# Mutating a nanobody against an Actinomycetota DUF2087 domain-containing protein

Target, possibly one domain of the full protein: MTEIPVNRAKRRLVLERLAQEFEPGLRYDERTVNAVLQLFHADHATLRRYLVDEGLLTRAEGVYWRTGGRVGPPAGSYE

Starting nanobody (VHH): QVQLVESGGGSVQAGGSLRLSCAASGNIDSSYLLGWFRQAPGKEREGVAALKSLLDFTYYADSVKGRFTVSLDNAKNTVYLQMNSLKPEDTALYYCAAKGPLGLRGLTRPESYAYWGQGTQVTVSA

The site combined the target's helical residues Gln20, Glu21, Arg31, Thr32, Ala35, Val36 and Leu39 with loop residues Glu23, Leu26 and Tyr78. The nanobody reached it through CDR2 and CDR3. Numbering is sequential along each chain, not an antibody scheme.

All structures and binding effects here are a prediction model's presumably sensible guesses, and none was measured. Each mutant was compared with the parent sequence, meaning the best design up to that point. Mutated positions always belong to the binder.

## CDR3 and the edge of CDR2

The first mutant was L102R+R109W+E111S. Leu102 had only grazed the target's Glu21 and Leu39, Arg109 had rested against its Tyr78, and Glu111 had no steady partner. The combination was predicted to stabilize the complex and became the parent sequence. Trp109 now lay on the target's Gly72, Pro73 and Pro74, while Arg102 brushed its Leu39 and Ser111 its Ser77. An indole ring suits a flat glycine and proline surface, which may explain the gain, though the credit cannot be assigned to one mutation.

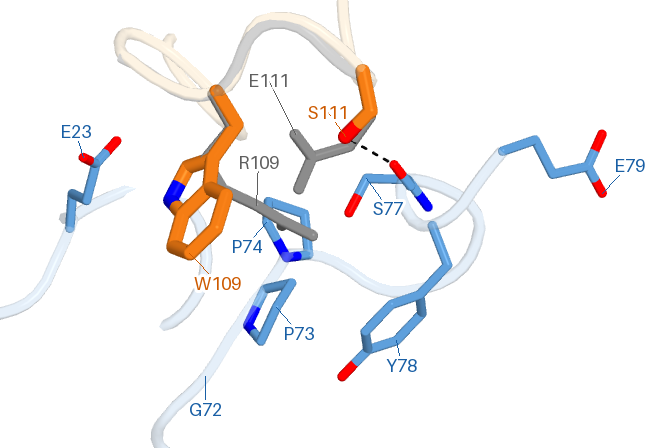
R109W and E111S near target Gly72, Pro73, Pro74, Ser77 and Tyr78, with old side chains gray, new ones orange and target residues blue. Each close-up shows one of several predicted models, with close polar atoms joined by dashes; the text follows the consensus of the predictions, so the two can differ.

L55I changed a CDR2 leucine that sat against the target's Ala35 and Leu39 and made a backbone hydrogen bond to its Arg31. Predicted binding was essentially unchanged, so leucine stayed. Isoleucine kept both nonpolar contacts without the hydrogen bond, suggesting that an aliphatic group of this size mattered more than that bond.

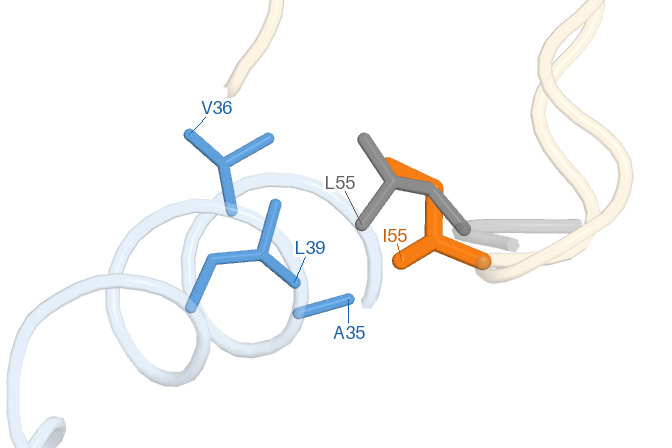
L55I beside target Ala35, Val36 and Leu39.

G100S added a small side chain at a CDR3 position with no steady target contact. It was computed to be favorable and was carried forward. Ser100 did not engage the target either, so its contacts do not explain the gain. Serine may have made the loop less flexible.

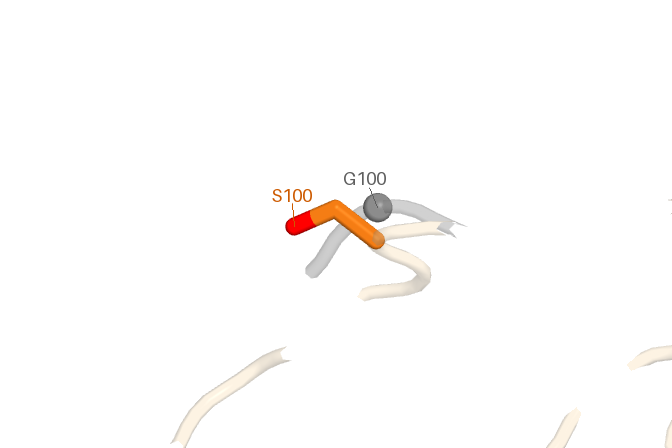
G100S, with no target residue close enough to draw.

Next came Y59F+P101K+R102L. Tyr59 had leaned on the target's Leu26, and Pro101 had no regular partner. In this parent sequence, Arg102 hydrogen-bonded to the backbone of target Leu39 and lay against both that residue and Phe40. The result was a large predicted loss. The mutant could not be placed reliably on the target, leaving no new contacts to interpret. Losing the arginine's hydrogen bond, the proline's rigidity or the tyrosine's hydroxyl could each have contributed.

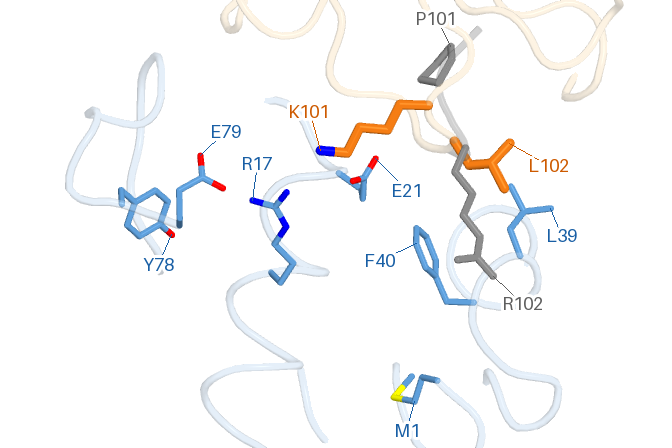
R102L and P101K near target Arg17, Glu21, Leu39 and Phe40.

Y59L+T108A+W109T replaced the tyrosine on target Leu26, a threonine that bonded to target Glu23 through both backbone and side chain, and the tryptophan on target Gly72 to Pro74. It was expected to be a much weaker binder, and no dependable binding mode emerged. All three replacements were smaller, so lost packing and the missing Thr108 hydroxyl were plausible causes, although they could not be separated.

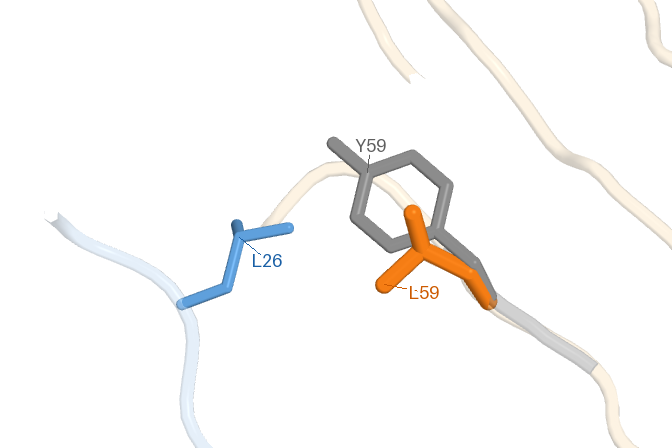
Y59L by target Leu26, with the mutant overlaid on the earlier design's pose.

## The two ends of CDR3

A114K put a positive charge where alanine had no lasting contact with the target. It was computed to be about neutral and was not kept. The lysine found no steady partner either, probably because it remained in solvent.

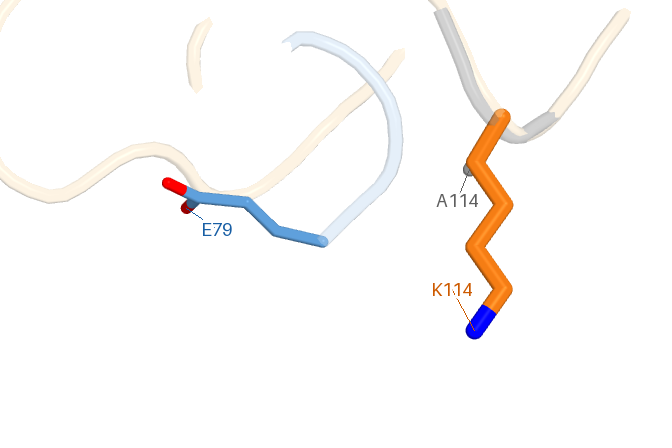
A114K with target Glu79.

K99Y replaced a lysine at the start of CDR3 that also lacked a steady contact. This was a predicted gain, and it joined the parent sequence. Tyr99 stayed off the target, but packing appeared elsewhere: binder Arg105 against target Glu21, and binder Leu107 and Thr108 against target Leu26. The aromatic ring may have braced the base of the loop and helped the rest settle onto the site.

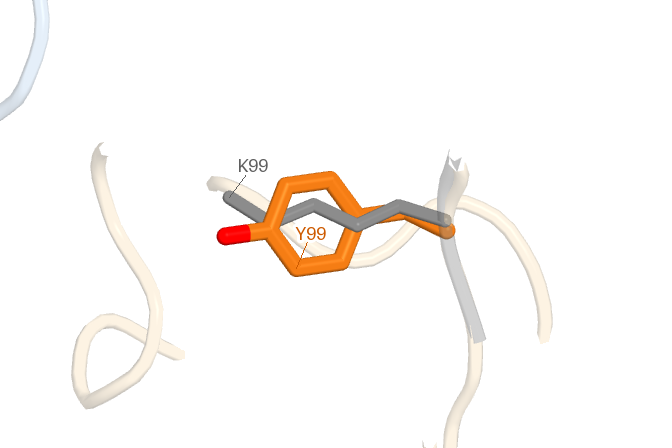
K99Y, with no target residue within drawing distance.

## The helical face and the middle of CDR3

L55Y placed an aromatic ring where leucine had met the target's Ala35 and Leu39 and bonded through the backbone to its Arg31. It was predicted to destabilize the complex severely. Tyr55 lay on target Ala35 and Val36 instead, and the backbone bonds from binder positions 55 and 56 to Arg31, and from Thr108 to Glu23, disappeared. The binder gained contacts from Arg102 to Leu39, Leu104 to Tyr28 and Gly106 to Glu23, which evidently did not compensate. Since isoleucine had been tolerated, the ring was probably too bulky for this patch.

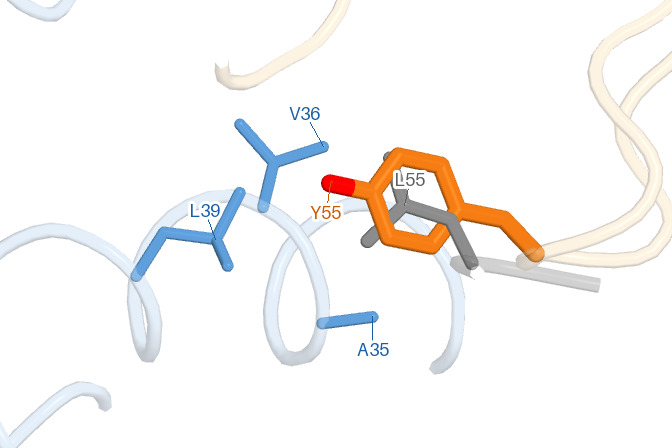
L55Y against target Ala35, Val36 and Leu39.

R105H altered an arginine that lay along the target's Gln20 and Glu21, made a backbone hydrogen bond to Glu21, and sat near the like charge of target Arg70. The mutation was computed to be highly unfavorable. The nanobody shifted, and His105 held no steady contact. Arginine's reach apparently mattered more than any relief from charge repulsion.

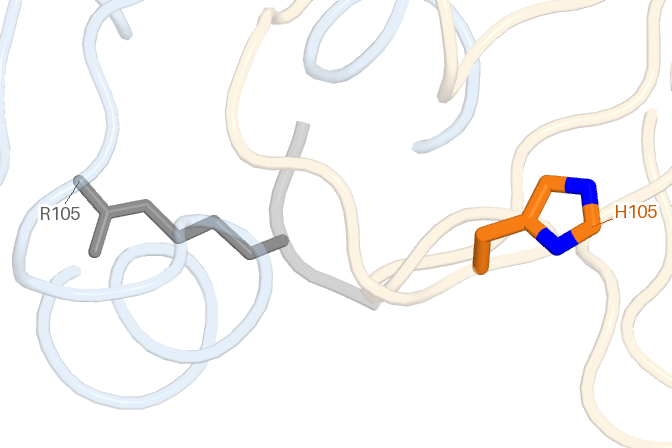
R105H, with the old binder overlaid on the new pose and no target residue near enough to draw.

G106P replaced a glycine that only skimmed the target's Glu23 and Pro74. A large predicted loss followed, with no trustworthy placement of the binder. Proline restricts backbone angles and removes the amide hydrogen, so it may have prevented the loop from taking its bound shape.

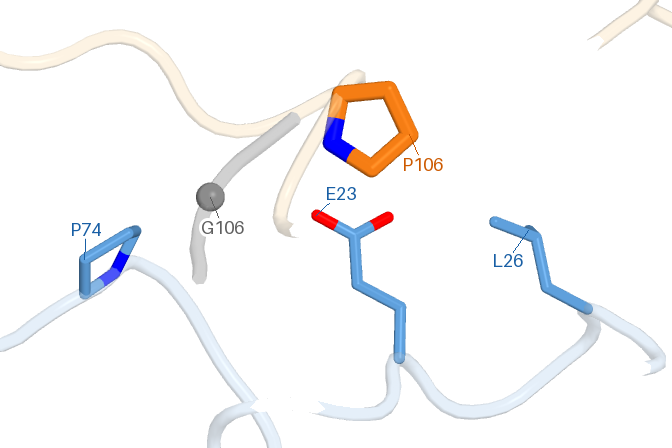
G106P laid onto the earlier design's pose, near target Glu23, Leu26 and Pro74.

G103N changed another glycine, this one in light contact with the target's Glu21, Leu39 and Phe40. The mutant was expected to be a far weaker binder, and its position on the target was uncertain. There may have been too little room for a side chain where the loop approached the helices.

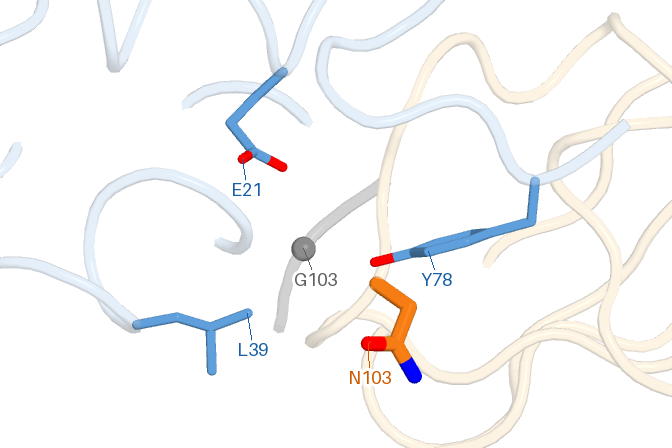
G103N laid onto the earlier design's pose, near target Glu21, Leu39 and Tyr78.

L55Y+R102F+G106Q replaced the leucine on target Ala35 and Leu39, the arginine that bonded to Leu39 and touched Phe40, and the glycine near Glu23 and Pro74. The set was predicted to destabilize the complex greatly and gave no reliable bound arrangement. L55Y had been costly alone and might have been sufficient here, so little could be concluded about the other two mutations.

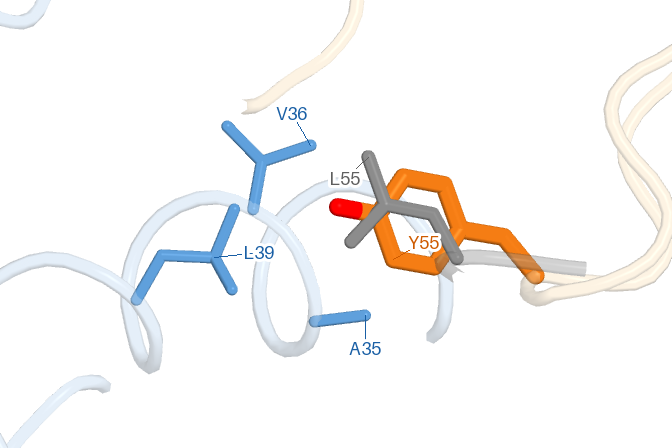
L55Y from the triple mutant, with target Ala35, Val36 and Leu39.

## CDR3 around the target's Glu21 and C-terminal loop

S111E restored the original glutamate where serine had made only glancing contact with target Tyr78. Predicted binding hardly moved, and serine was retained. Glu111 again had no steady partner. This suggested that the first mutant's gain had come from L102R, R109W or both.

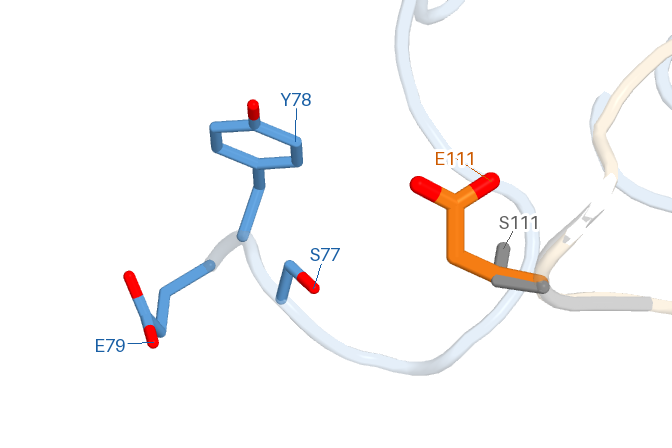
S111E near target Ser77, Tyr78 and Glu79.

R105L put a purely nonpolar side chain in place of the arginine on target Gln20 and Glu21. It was computed to be very unfavorable, and the binder had no well-defined position. Neither leucine nor histidine had substituted for arginine, so the site probably favored a long, flexible, positively charged side chain beside the acidic Glu21.

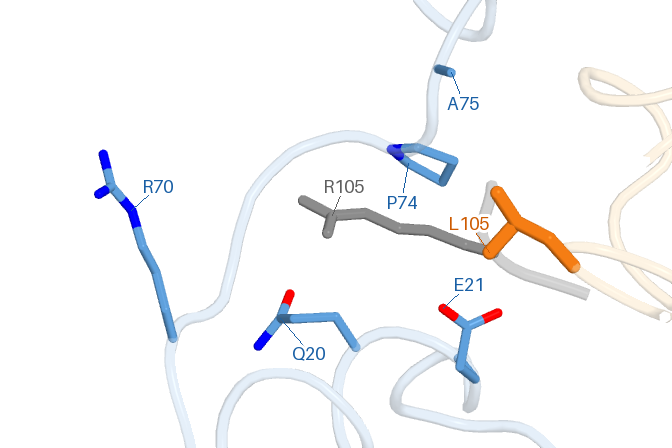
R105L among target Gln20, Glu21, Arg70, Pro74 and Ala75.

G103T introduced a branched side chain at the glycine that grazed target Glu21, Leu39 and Phe40. The predicted loss was large. Thr103 hydrogen-bonded to the target's Glu21 and touched its Val36 and Phe40, and binder Arg105 gained a salt bridge to Glu21. However, binder Leu55 lost its hold on Arg31 and Leu39, and Leu104 lost its backbone bond to Glu21. As with asparagine, the added bulk probably disturbed the surrounding fit, outweighing the attractive local contacts.

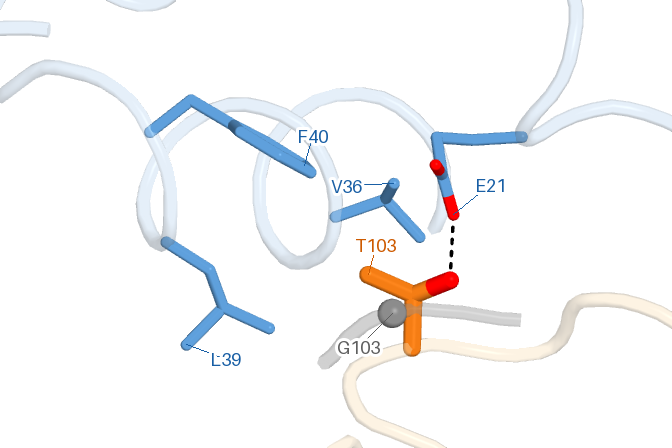
G103T with target Glu21, Val36, Leu39 and Phe40.

## CDR2 near Arg31 and CDR3 near Glu23

F57Y added a hydroxyl to a ring resting on the target's Tyr28 and Thr32. The mutant was expected to bind about equally well, and phenylalanine stayed. Tyr57 kept both contacts, although binder Thr108 no longer packed against target Leu26. The ring common to both residues seemed to be the useful part.

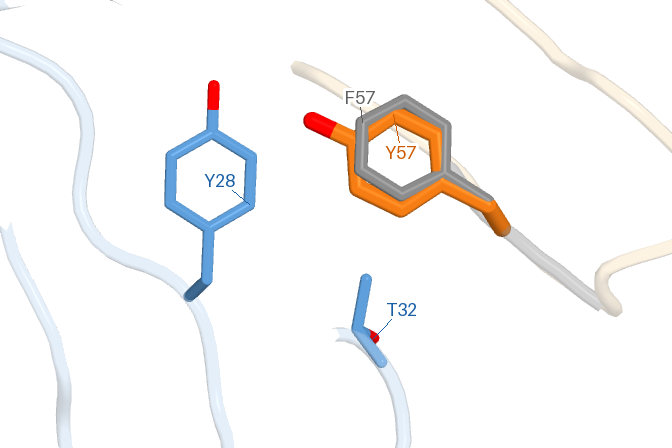
F57Y beside target Tyr28 and Thr32.

G106N placed a polar side chain at the glycine that lightly touched target Glu23 and Pro74. It was predicted to destabilize the complex sharply. The binder moved, Asn106 had no steady partner, and binder Trp109 came away from target Pro73 and Pro74. Together with the proline result, and consistent with the glutamine-containing mutant, this pointed to a need for glycine's small size or backbone freedom.

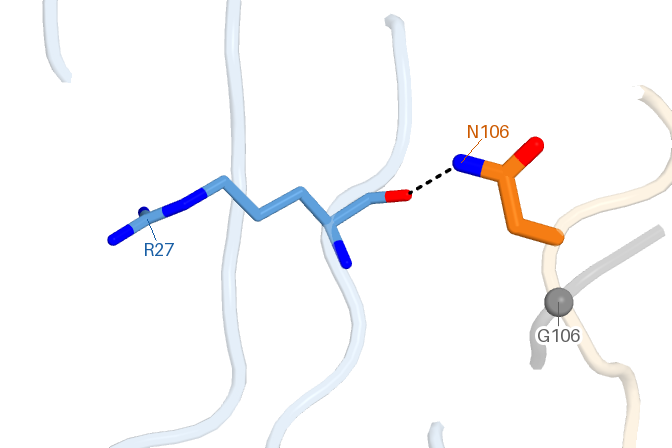
G106N near target Arg27, with the old binder overlaid on the new pose.

D56V removed the charge from a residue that made a backbone hydrogen bond to target Arg31. The computed effect was negligible, so aspartate remained. Val56 preserved the bond, and binder Leu104 picked up a contact with target Tyr28. A main-chain interaction can survive a side-chain swap, which probably explained the tolerance.

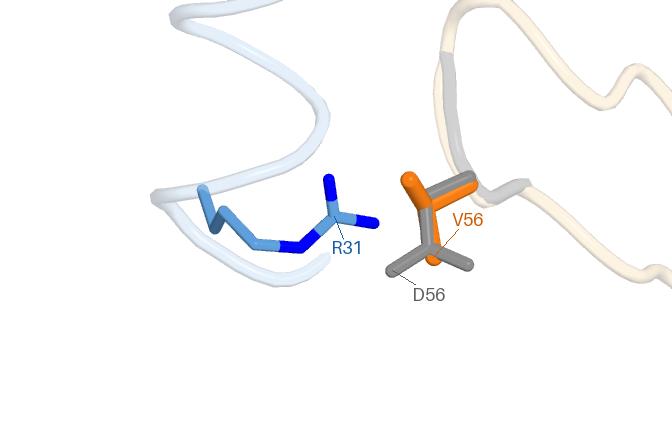
D56V beside target Arg31.

## What this target wants from a binder

The best design carried K99Y+G100S+L102R+R109W+E111S. It was expected to be a much stronger binder than the starting nanobody, and its interface was modelled with confidence.

Its sequence: QVQLVESGGGSVQAGGSLRLSCAASGNIDSSYLLGWFRQAPGKEREGVAALKSLLDFTYYADSVKGRFTVSLDNAKNTVYLQMNSLKPEDTALYYCAAYSPRGLRGLTWPSSYAYWGQGTQVTVSA

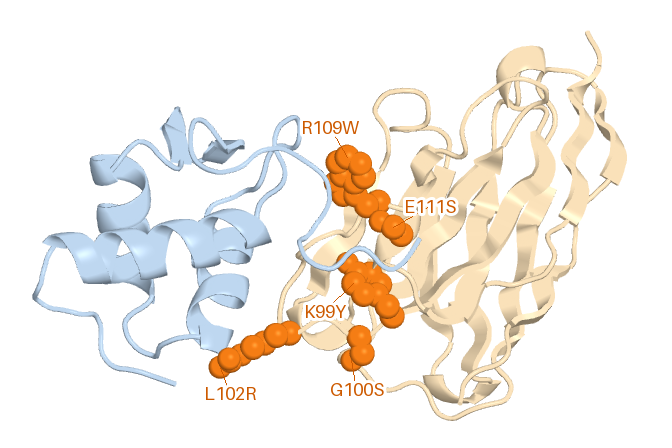
The whole final complex, with the target pale blue, the binder pale orange and side chains that differ from the start as orange spheres.

In CDR2, the predictions favored a medium aliphatic side chain at position 55 for the target's Ala35 and Leu39. Either phenylalanine or tyrosine at 57 served for its Tyr28 and Thr32, while position 56 bonded to its Arg31 through the backbone. Binder Tyr59 covered target Leu26 but was never mutated alone.

In CDR3, they favored arginine at 105 against the target's Gln20 and Glu21, with glycines at 103 and 106. Binder Leu104 and Leu107 supplied nonpolar contacts to Val36 and Leu26, and Thr108 hydrogen-bonded to Glu23. The favored design also placed Arg102 by the target's Leu39 and Phe40 and Trp109 on its proline-rich loop, though neither contribution was isolated. Tyr99 and Ser100 helped without steady target contacts, possibly by shaping the loop.

The predictions argued against tyrosine at 55, shorter replacements for Arg105, and adding side chains at 103 or 106, even though those glycines made only faint contact with the target.